Biochemist: The target is ribosome-binding factor A from the Patescibacteria group: MEAKRLEKFQNVLKEELARAISQEIDFPKGVIATVMSVKIYSDLSWAEIFVSVIPEKESEFVLNVLKRKAYFLHQALNEKIRLRRIPRIKFLPYAGVSPQEKIEQILDEISVKESSAE

The starting nanobody, numbered sequentially along its chain, is: QVQLQESGGGLVQPGGSLRLSCAASGDIRSIFIMGWYRQSPGKQRELVATIDRGGDTDHVYSVKGRFTISRENAKNAWYLQMNSLKPEDTGVYYCHALILGLGDSWGQGTQVTVSS

Predicted structure:
């Protein structure tokens, strides 16, 4: 697969998986999960889905939920991307700082500062 | 913590039915997702069905239309109704709870054998 076609496919999976997660899973209030990137193996057997979680302490919980729902998320992708075989999916923590995570860190800093001023 | 105990397994002929029960105790309010899994001889444990806190259910393709996961809040119990059983459904069935925050809870399993 050409590098440009693979990159486009990874972006399509990223977008459709984000929609599927939002439709299939109602995370607890205050927990935000963001699909940051998708990396598909060269043999197209697997797709690694990198997820950023806010707050970070909920990361293991969110990854466990995604793991337990992976079959159904994959089925949702198959229904949306019907002209193509969808790789098996596995969810991994995202190592970088997401835009949402950065905003949440800033908001948390403001909240702690206001509580301390009282 | 949540403790889970399965019951209702047994020997049944092809085409028959069984209803598995999963009784939960402890911090029931902490359960985010309940599921049924099964392990056939020589295979890894595989998902069968899930039910979330809102009552939404999902079933894997191989059991869809034959199995139904359900919940009875009054008894803190979850069920797997298994109809039109096939020899391929033979295995140990496990109840599973995914707990808010960090944690999983598993029952000890109940044997289902579909054989003539």

Structural biologist: Nothing here is measured in a lab; structures and outcomes alike are computed predictions.

Biochemist: The nanobody's Asp104, in CDR3, forms a salt bridge with target Arg68. Does p.Asp104Glu help or hurt?

Structural biologist: It helps, by prediction, and this candidate becomes the template, the design to beat. Glutamate keeps the bridge, and its extra methylene may let it meet the arginine more comfortably.

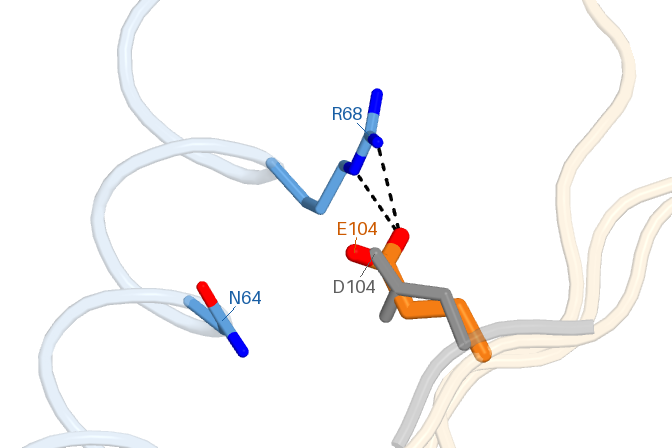
Mutation p.Asp104Glu beside target Asn64 and Arg68, with the old side chain gray, the new one orange and the target's residues blue. Dashes in these pictures mark polar contacts in a single prediction; only those that persist from model to model count as bonds in the text.

Biochemist: In CDR3, Leu98 lies against target Phe61, Asn64, Val65 and Arg68, Leu100 meets Phe61, and Gly101 grazes Glu58 and Phe61. Where does p.Leu98Asp/p.Leu100Trp/p.Gly101Pro land relative to the template?

Structural biologist: Far below it, with no reliable binding mode predicted. A charge on a greasy patch, a bulky indole and a stiffened loop are all plausible causes.

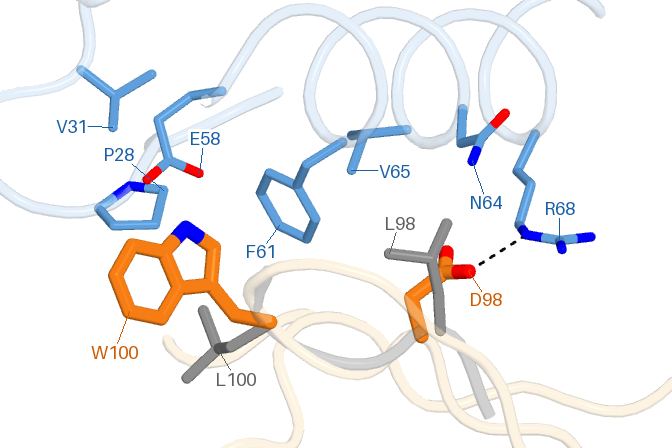
Mutations p.Leu98Asp/p.Leu100Trp near target Phe61, Asn64, Val65 and Arg68.

Biochemist: Phe32 in CDR1 nestles against target Pro28, Phe61 and Val65, while Glu104 pairs with Arg68. Does p.Phe32Met/p.Glu104Gln bind more tightly or more loosely?

Structural biologist: Much more loosely, the prediction says, and the placement becomes uncertain. Losing either the aromatic ring or the charge could be responsible.

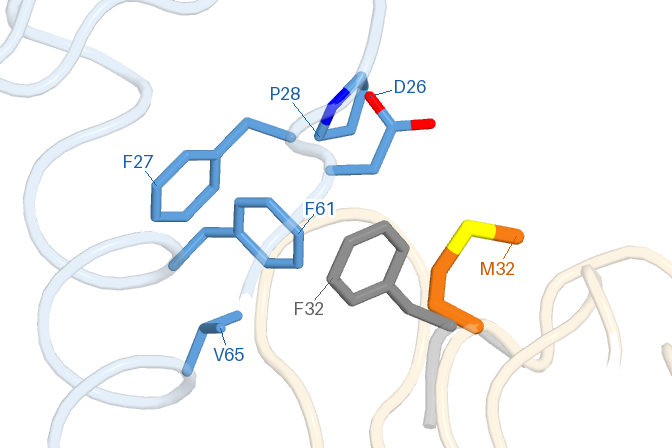
Mutation p.Phe32Met, laid onto the template's pose, near target Pro28, Phe61 and Val65.

Biochemist: Leu102 in CDR3 rests on target Glu60. Describe the change in predicted affinity from p.Leu102Gln.

Structural biologist: It holds about steady, so the template stays. Glutamine makes no lasting target contact, suggesting that the leucine contributes little.

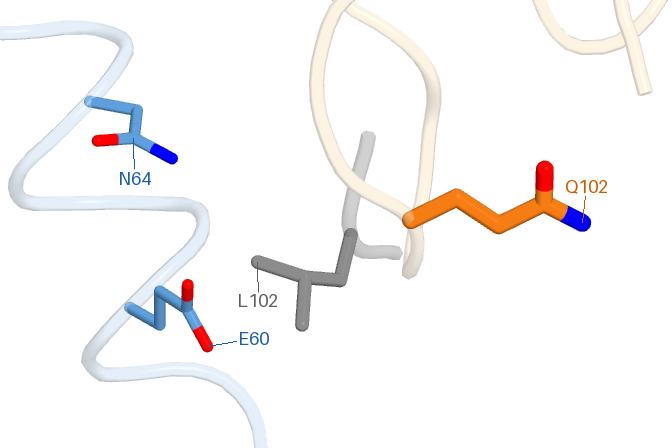
Mutation p.Leu102Gln near target Glu60 and Asn64.

Biochemist: Thr50 in CDR2 hydrogen-bonds to target Lys69 and touches Phe72, and Leu102 still meets Glu60. Does p.Thr50Ser/p.Leu102Ala help or hurt?

Structural biologist: It is predicted to hurt. Ser50 only brushes Lys69 and Phe72, although Ala102 contacts Glu60 and Phe61, and binder Tyr37 gains a hydrogen bond to Arg68. Since position 102 tolerates glutamine, I suspect the loss of threonine's methyl group.

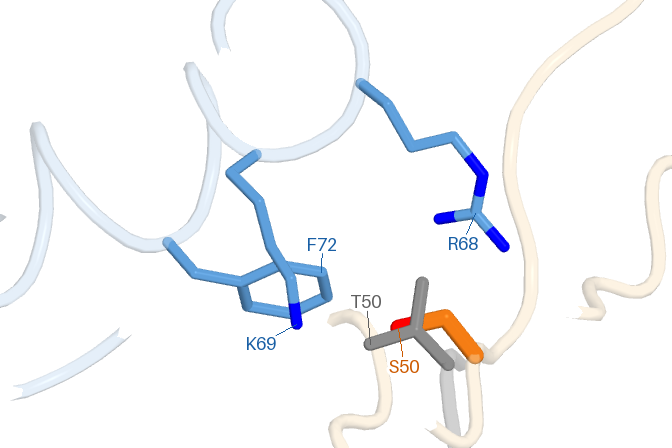
Mutation p.Thr50Ser near target Arg68, Lys69 and Phe72.

Biochemist: Phe32 covers target Pro28, Phe61 and Val65, and Gly101 skims Glu58 and Phe61. Where does p.Phe32Leu/p.Gly101Pro land?

Structural biologist: Far below the template, without a convincing modelled complex. Leucine may not replace the ring's flat surface, or proline may distort CDR3.

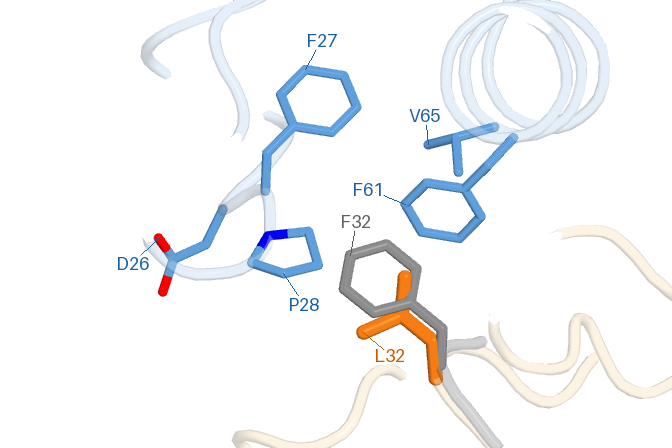
Mutation p.Phe32Leu, laid onto the template's pose, near target Pro28, Phe61 and Val65.

Biochemist: His96 in CDR3 leans on target Arg68, while Phe32 and Leu98 share Phe61 and Val65. Is binding tighter or looser with p.Phe32Tyr/p.His96Tyr/p.Leu98Phe?

Structural biologist: Predicted binding is far looser, and no dependable pose emerges. All three side chains grow, so crowding is plausible, though I can't single one out.

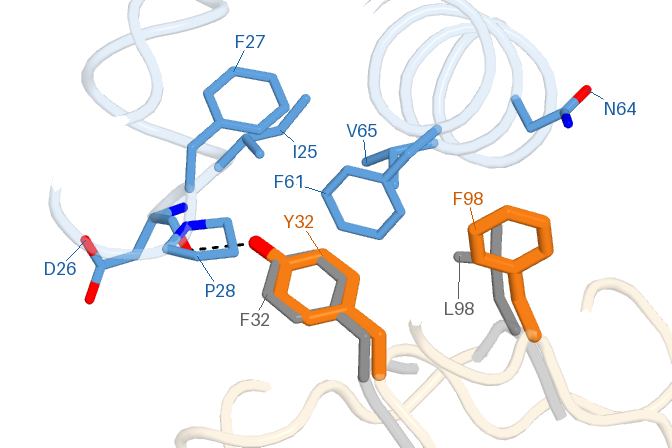
Mutations p.Phe32Tyr/p.Leu98Phe near target Pro28, Phe61, Asn64 and Val65.

Biochemist: In CDR2, Thr50 and Asp58 both engage target Lys69 and Phe72, with Asp58 salt-bridging the lysine and sitting near the like-charged Glu24. His96 touches Arg68. How does predicted affinity change with p.Thr50Trp/p.Asp58Trp/p.His96Glu?

Structural biologist: It falls sharply, despite new contacts. Trp50 hydrogen-bonds to Arg68's backbone and lies along Arg68, Lys69 and Phe72; Trp58 meets Tyr71; Glu96 pairs with Arg68. But the Lys69 bridge goes, and binder Ile33, Leu47 and Val60 lose Lys69, Phe72 and Tyr71, respectively. The two indoles probably push the nanobody out of register.

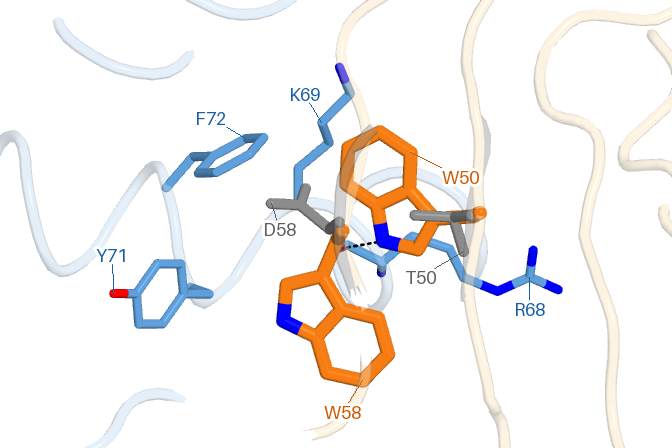
Mutations p.Thr50Trp/p.Asp58Trp near target Arg68, Lys69, Tyr71 and Phe72, with the old binder laid onto the new pose.

Biochemist: Leu98 spans target Phe61, Asn64, Val65 and Arg68, and Leu102 touches Glu60. Does p.Leu98Gln/p.Leu102Met help or hurt?

Structural biologist: It hurts in the prediction. Gln98 keeps only Asn64, Met102 hardly reaches Glu60, and binder Thr50 slips off Phe72. A polar amide probably suits the Phe61 and Val65 surface poorly.

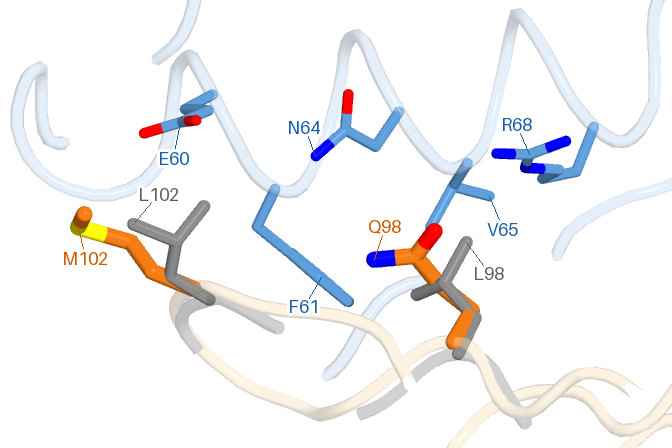
Mutations p.Leu98Gln/p.Leu102Met near target Glu60, Phe61, Asn64 and Val65.

Biochemist: With that same leucine on target Phe61, Asn64, Val65 and Arg68, where does p.Leu98Ile alone land?

Structural biologist: Below the template, as computed. Isoleucine retains Phe61, Val65 and Arg68 but loses Asn64, and binder Thr50 again leaves Phe72. The isomers are similarly greasy, so shape seems to matter too.

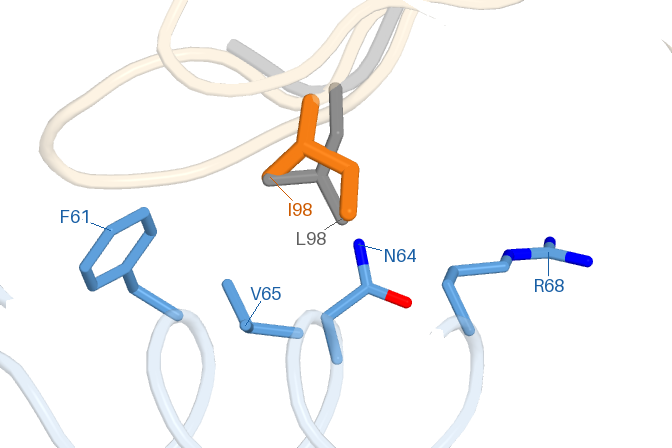
Mutation p.Leu98Ile near target Phe61, Asn64, Val65 and Arg68.

Biochemist: Ile33 in CDR1 lies against target Lys69, and Leu100 against Phe61. Does p.Ile33Leu/p.Leu100His bind more tightly or more loosely?

Structural biologist: More tightly, by prediction, making it the new template. Leu33 keeps Lys69. His100 contacts Pro28, Glu58 and Phe61 and hydrogen-bonds to the target's Glu58, while binder Phe32 adds Asp26 and Phe27. A polar ring plausibly suits this half-greasy, half-acidic spot, though neither mutation is tested alone.

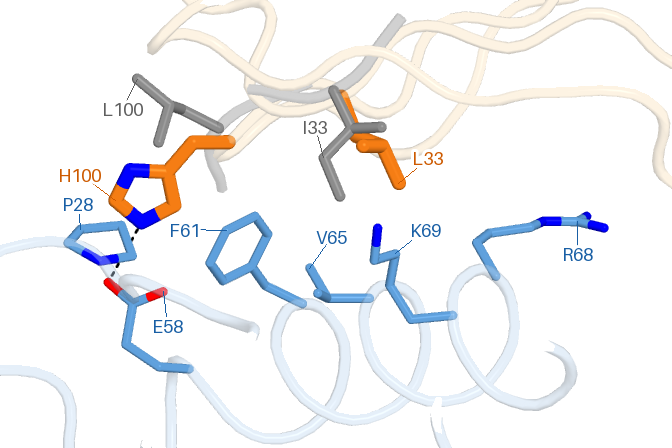
Mutations p.Ile33Leu/p.Leu100His near target Pro28, Glu58, Phe61 and Lys69.

Biochemist: Leu98 still touches target Phe61, Asn64, Val65 and Arg68. What happens to predicted affinity with p.Leu98Ala?

Structural biologist: It drops steeply. Alanine just grazes Val65, and a lone methyl probably leaves the hydrophobic patch underfilled.

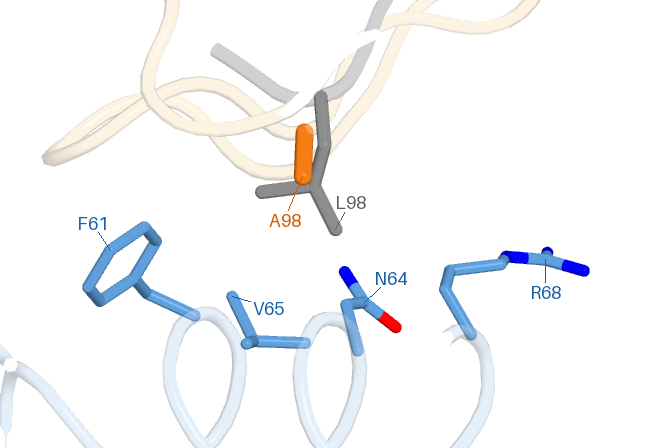
Mutation p.Leu98Ala near target Phe61, Asn64, Val65 and Arg68.

Biochemist: Asp58 engages target Lys69 and Phe72, Leu98 covers that patch, and neighboring Ile99 brushes Phe61. Does p.Asp58Pro/p.Leu98Arg/p.Ile99Asn help or hurt?

Structural biologist: It hurts badly in the prediction, leaving no trustworthy pose. Proline cannot form the salt bridge, and arginine would bring positive charge beside target Arg68; either might matter, as might Asn99.

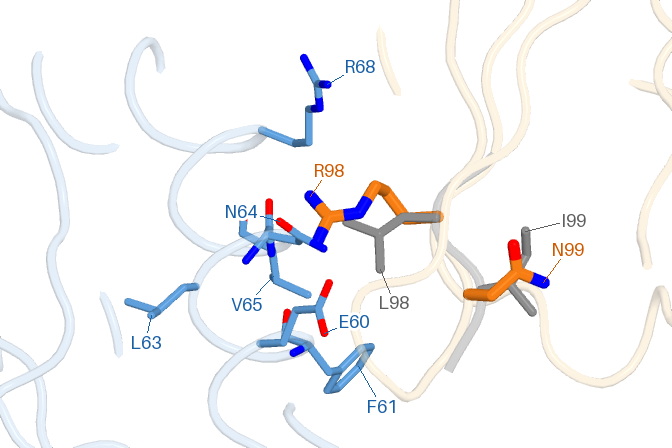
Mutations p.Leu98Arg/p.Ile99Asn, laid onto the template's pose, near target Phe61, Val65 and Arg68.

Biochemist: Ser30 in CDR1 has no stable target contact, Asp58 meets target Lys69 and Phe72, and Leu98 meets Phe61, Asn64, Val65 and Arg68. Where does p.Ser30Arg/p.Asp58Glu/p.Leu98Val land?

Structural biologist: Above the template in the prediction, so it takes over. Arg30 finds no regular partner. Binder Glu58 keeps the Lys69 bridge and Phe72, though near acidic Glu24, and Val98 retains only Phe61 and Val65. Binder Leu47 gains Tyr71 and Glu104 gains Asn64, while Thr50 loses its hydrogen bond. The interface may settle differently, but these contacts don't clearly explain the gain or say which mutation supplies it.

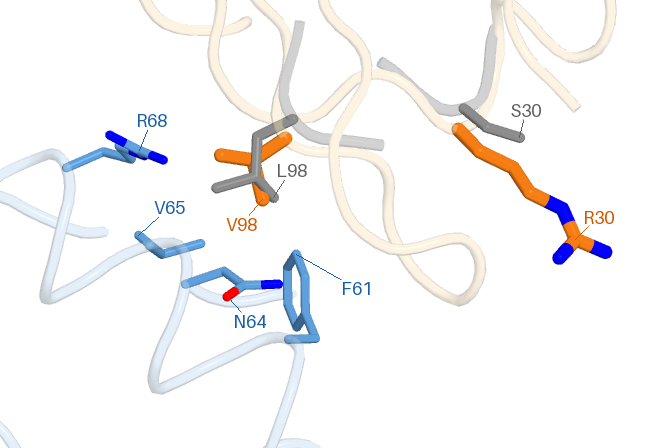
Mutations p.Ser30Arg/p.Leu98Val, with target Phe61, Asn64, Val65 and Arg68 drawn.

Biochemist: Thr50 now rests on target Phe72. In CDR3, Gly103 skims Asn64, and Glu104 touches Asn64 and bridges to Arg68. Is p.Thr50Ile/p.Gly103Glu/p.Glu104Ser tighter or looser?

Structural biologist: Far looser, as predicted, with no credible placement. Serine gives up the salt bridge, and Glu103 apparently cannot compensate, although added bulk at 50 or 103 could also be at fault.

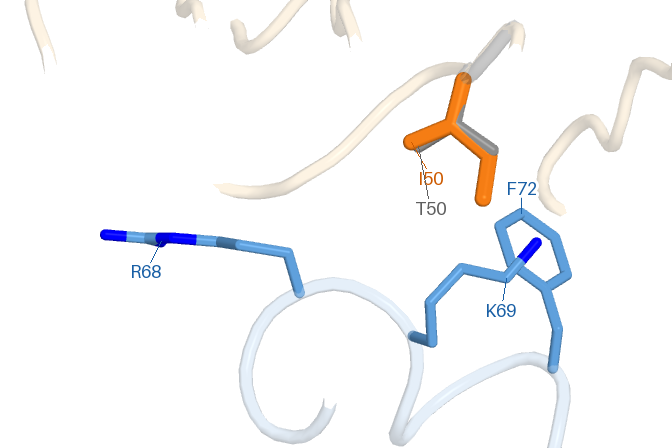
Mutation p.Thr50Ile, laid onto the template's pose, near target Arg68, Lys69 and Phe72.

Biochemist: Leu33 contacts target Lys69, Thr50 contacts Phe72, and Val98 contacts Phe61 and Val65. Describe the change in predicted affinity from p.Leu33Ala/p.Thr50Gln/p.Val98Leu.

Structural biologist: It falls, and the template stands. Ala33 lets go of Lys69, while Gln50 keeps Phe72 and hydrogen-bonds to Arg68's backbone. Leu98 reaches Asn64, Val65 and Arg68 but misses Phe61, and binder Phe32 loses Ile25. The lost hydrophobic contacts may outweigh the new bond.

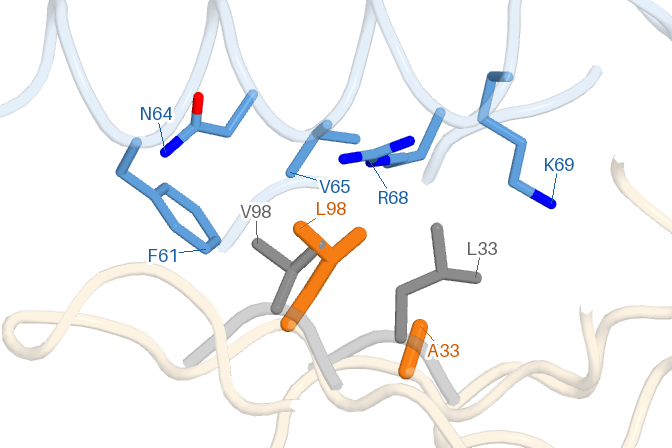
Mutations p.Leu33Ala/p.Val98Leu near target Phe61, Val65, Arg68 and Lys69.

Biochemist: Which candidate is best overall?

Structural biologist: The one carrying p.Ser30Arg/p.Ile33Leu/p.Asp58Glu/p.Leu98Val/p.Leu100His/p.Asp104Glu. It has a confidently modelled interface and is predicted to bind far better than the start: QVQLQESGGGLVQPGGSLRLSCAASGDIRRIFLMGWYRQSPGKQRELVATIDRGGDTEHVYSVKGRFTISRENAKNAWYLQMNSLKPEDTGVYYCHAVIHGLGESWGQGTQVTVSS

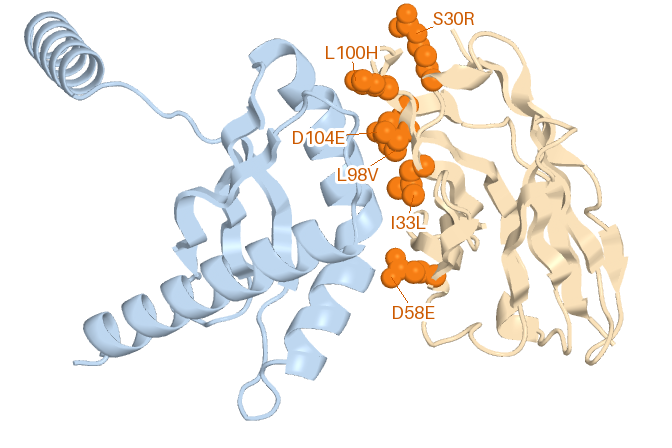
The final complex, target pale blue and binder pale orange, with side chains that differ from the start as orange spheres.

Biochemist: What does this target want from a binder?

Structural biologist: The predictions favor close hydrophobic packing flanked by matched charges. Binder Phe32 covers the target's loop from Ile25 to Pro28, plus helical Phe61 and Val65. Position 98 shares that helical patch and favors a medium aliphatic side chain: leucine, or valine alongside its companion mutations. His100 adds a ring that can hydrogen-bond to target Glu58.

Acids at binder positions 58 and 104 pair with target Lys69 and Arg68, with glutamate's advantage isolated only at 104. Leu33 supports Lys69, and His96 and Trp106 rest on Arg68. Around target Tyr71 and Phe72, keep compact Thr50 and the framework's Leu47, Val60 and Tyr61, whose backbone hydrogen-bonds to Tyr71. Position 102 appears more forgiving.

The predictions disfavor alanine or isoleucine at 98. With less certainty, since these mutations come in combinations, they also argue against polar or charged residues there, replacing Phe32 or Thr50, removing either acid, and proline at 101.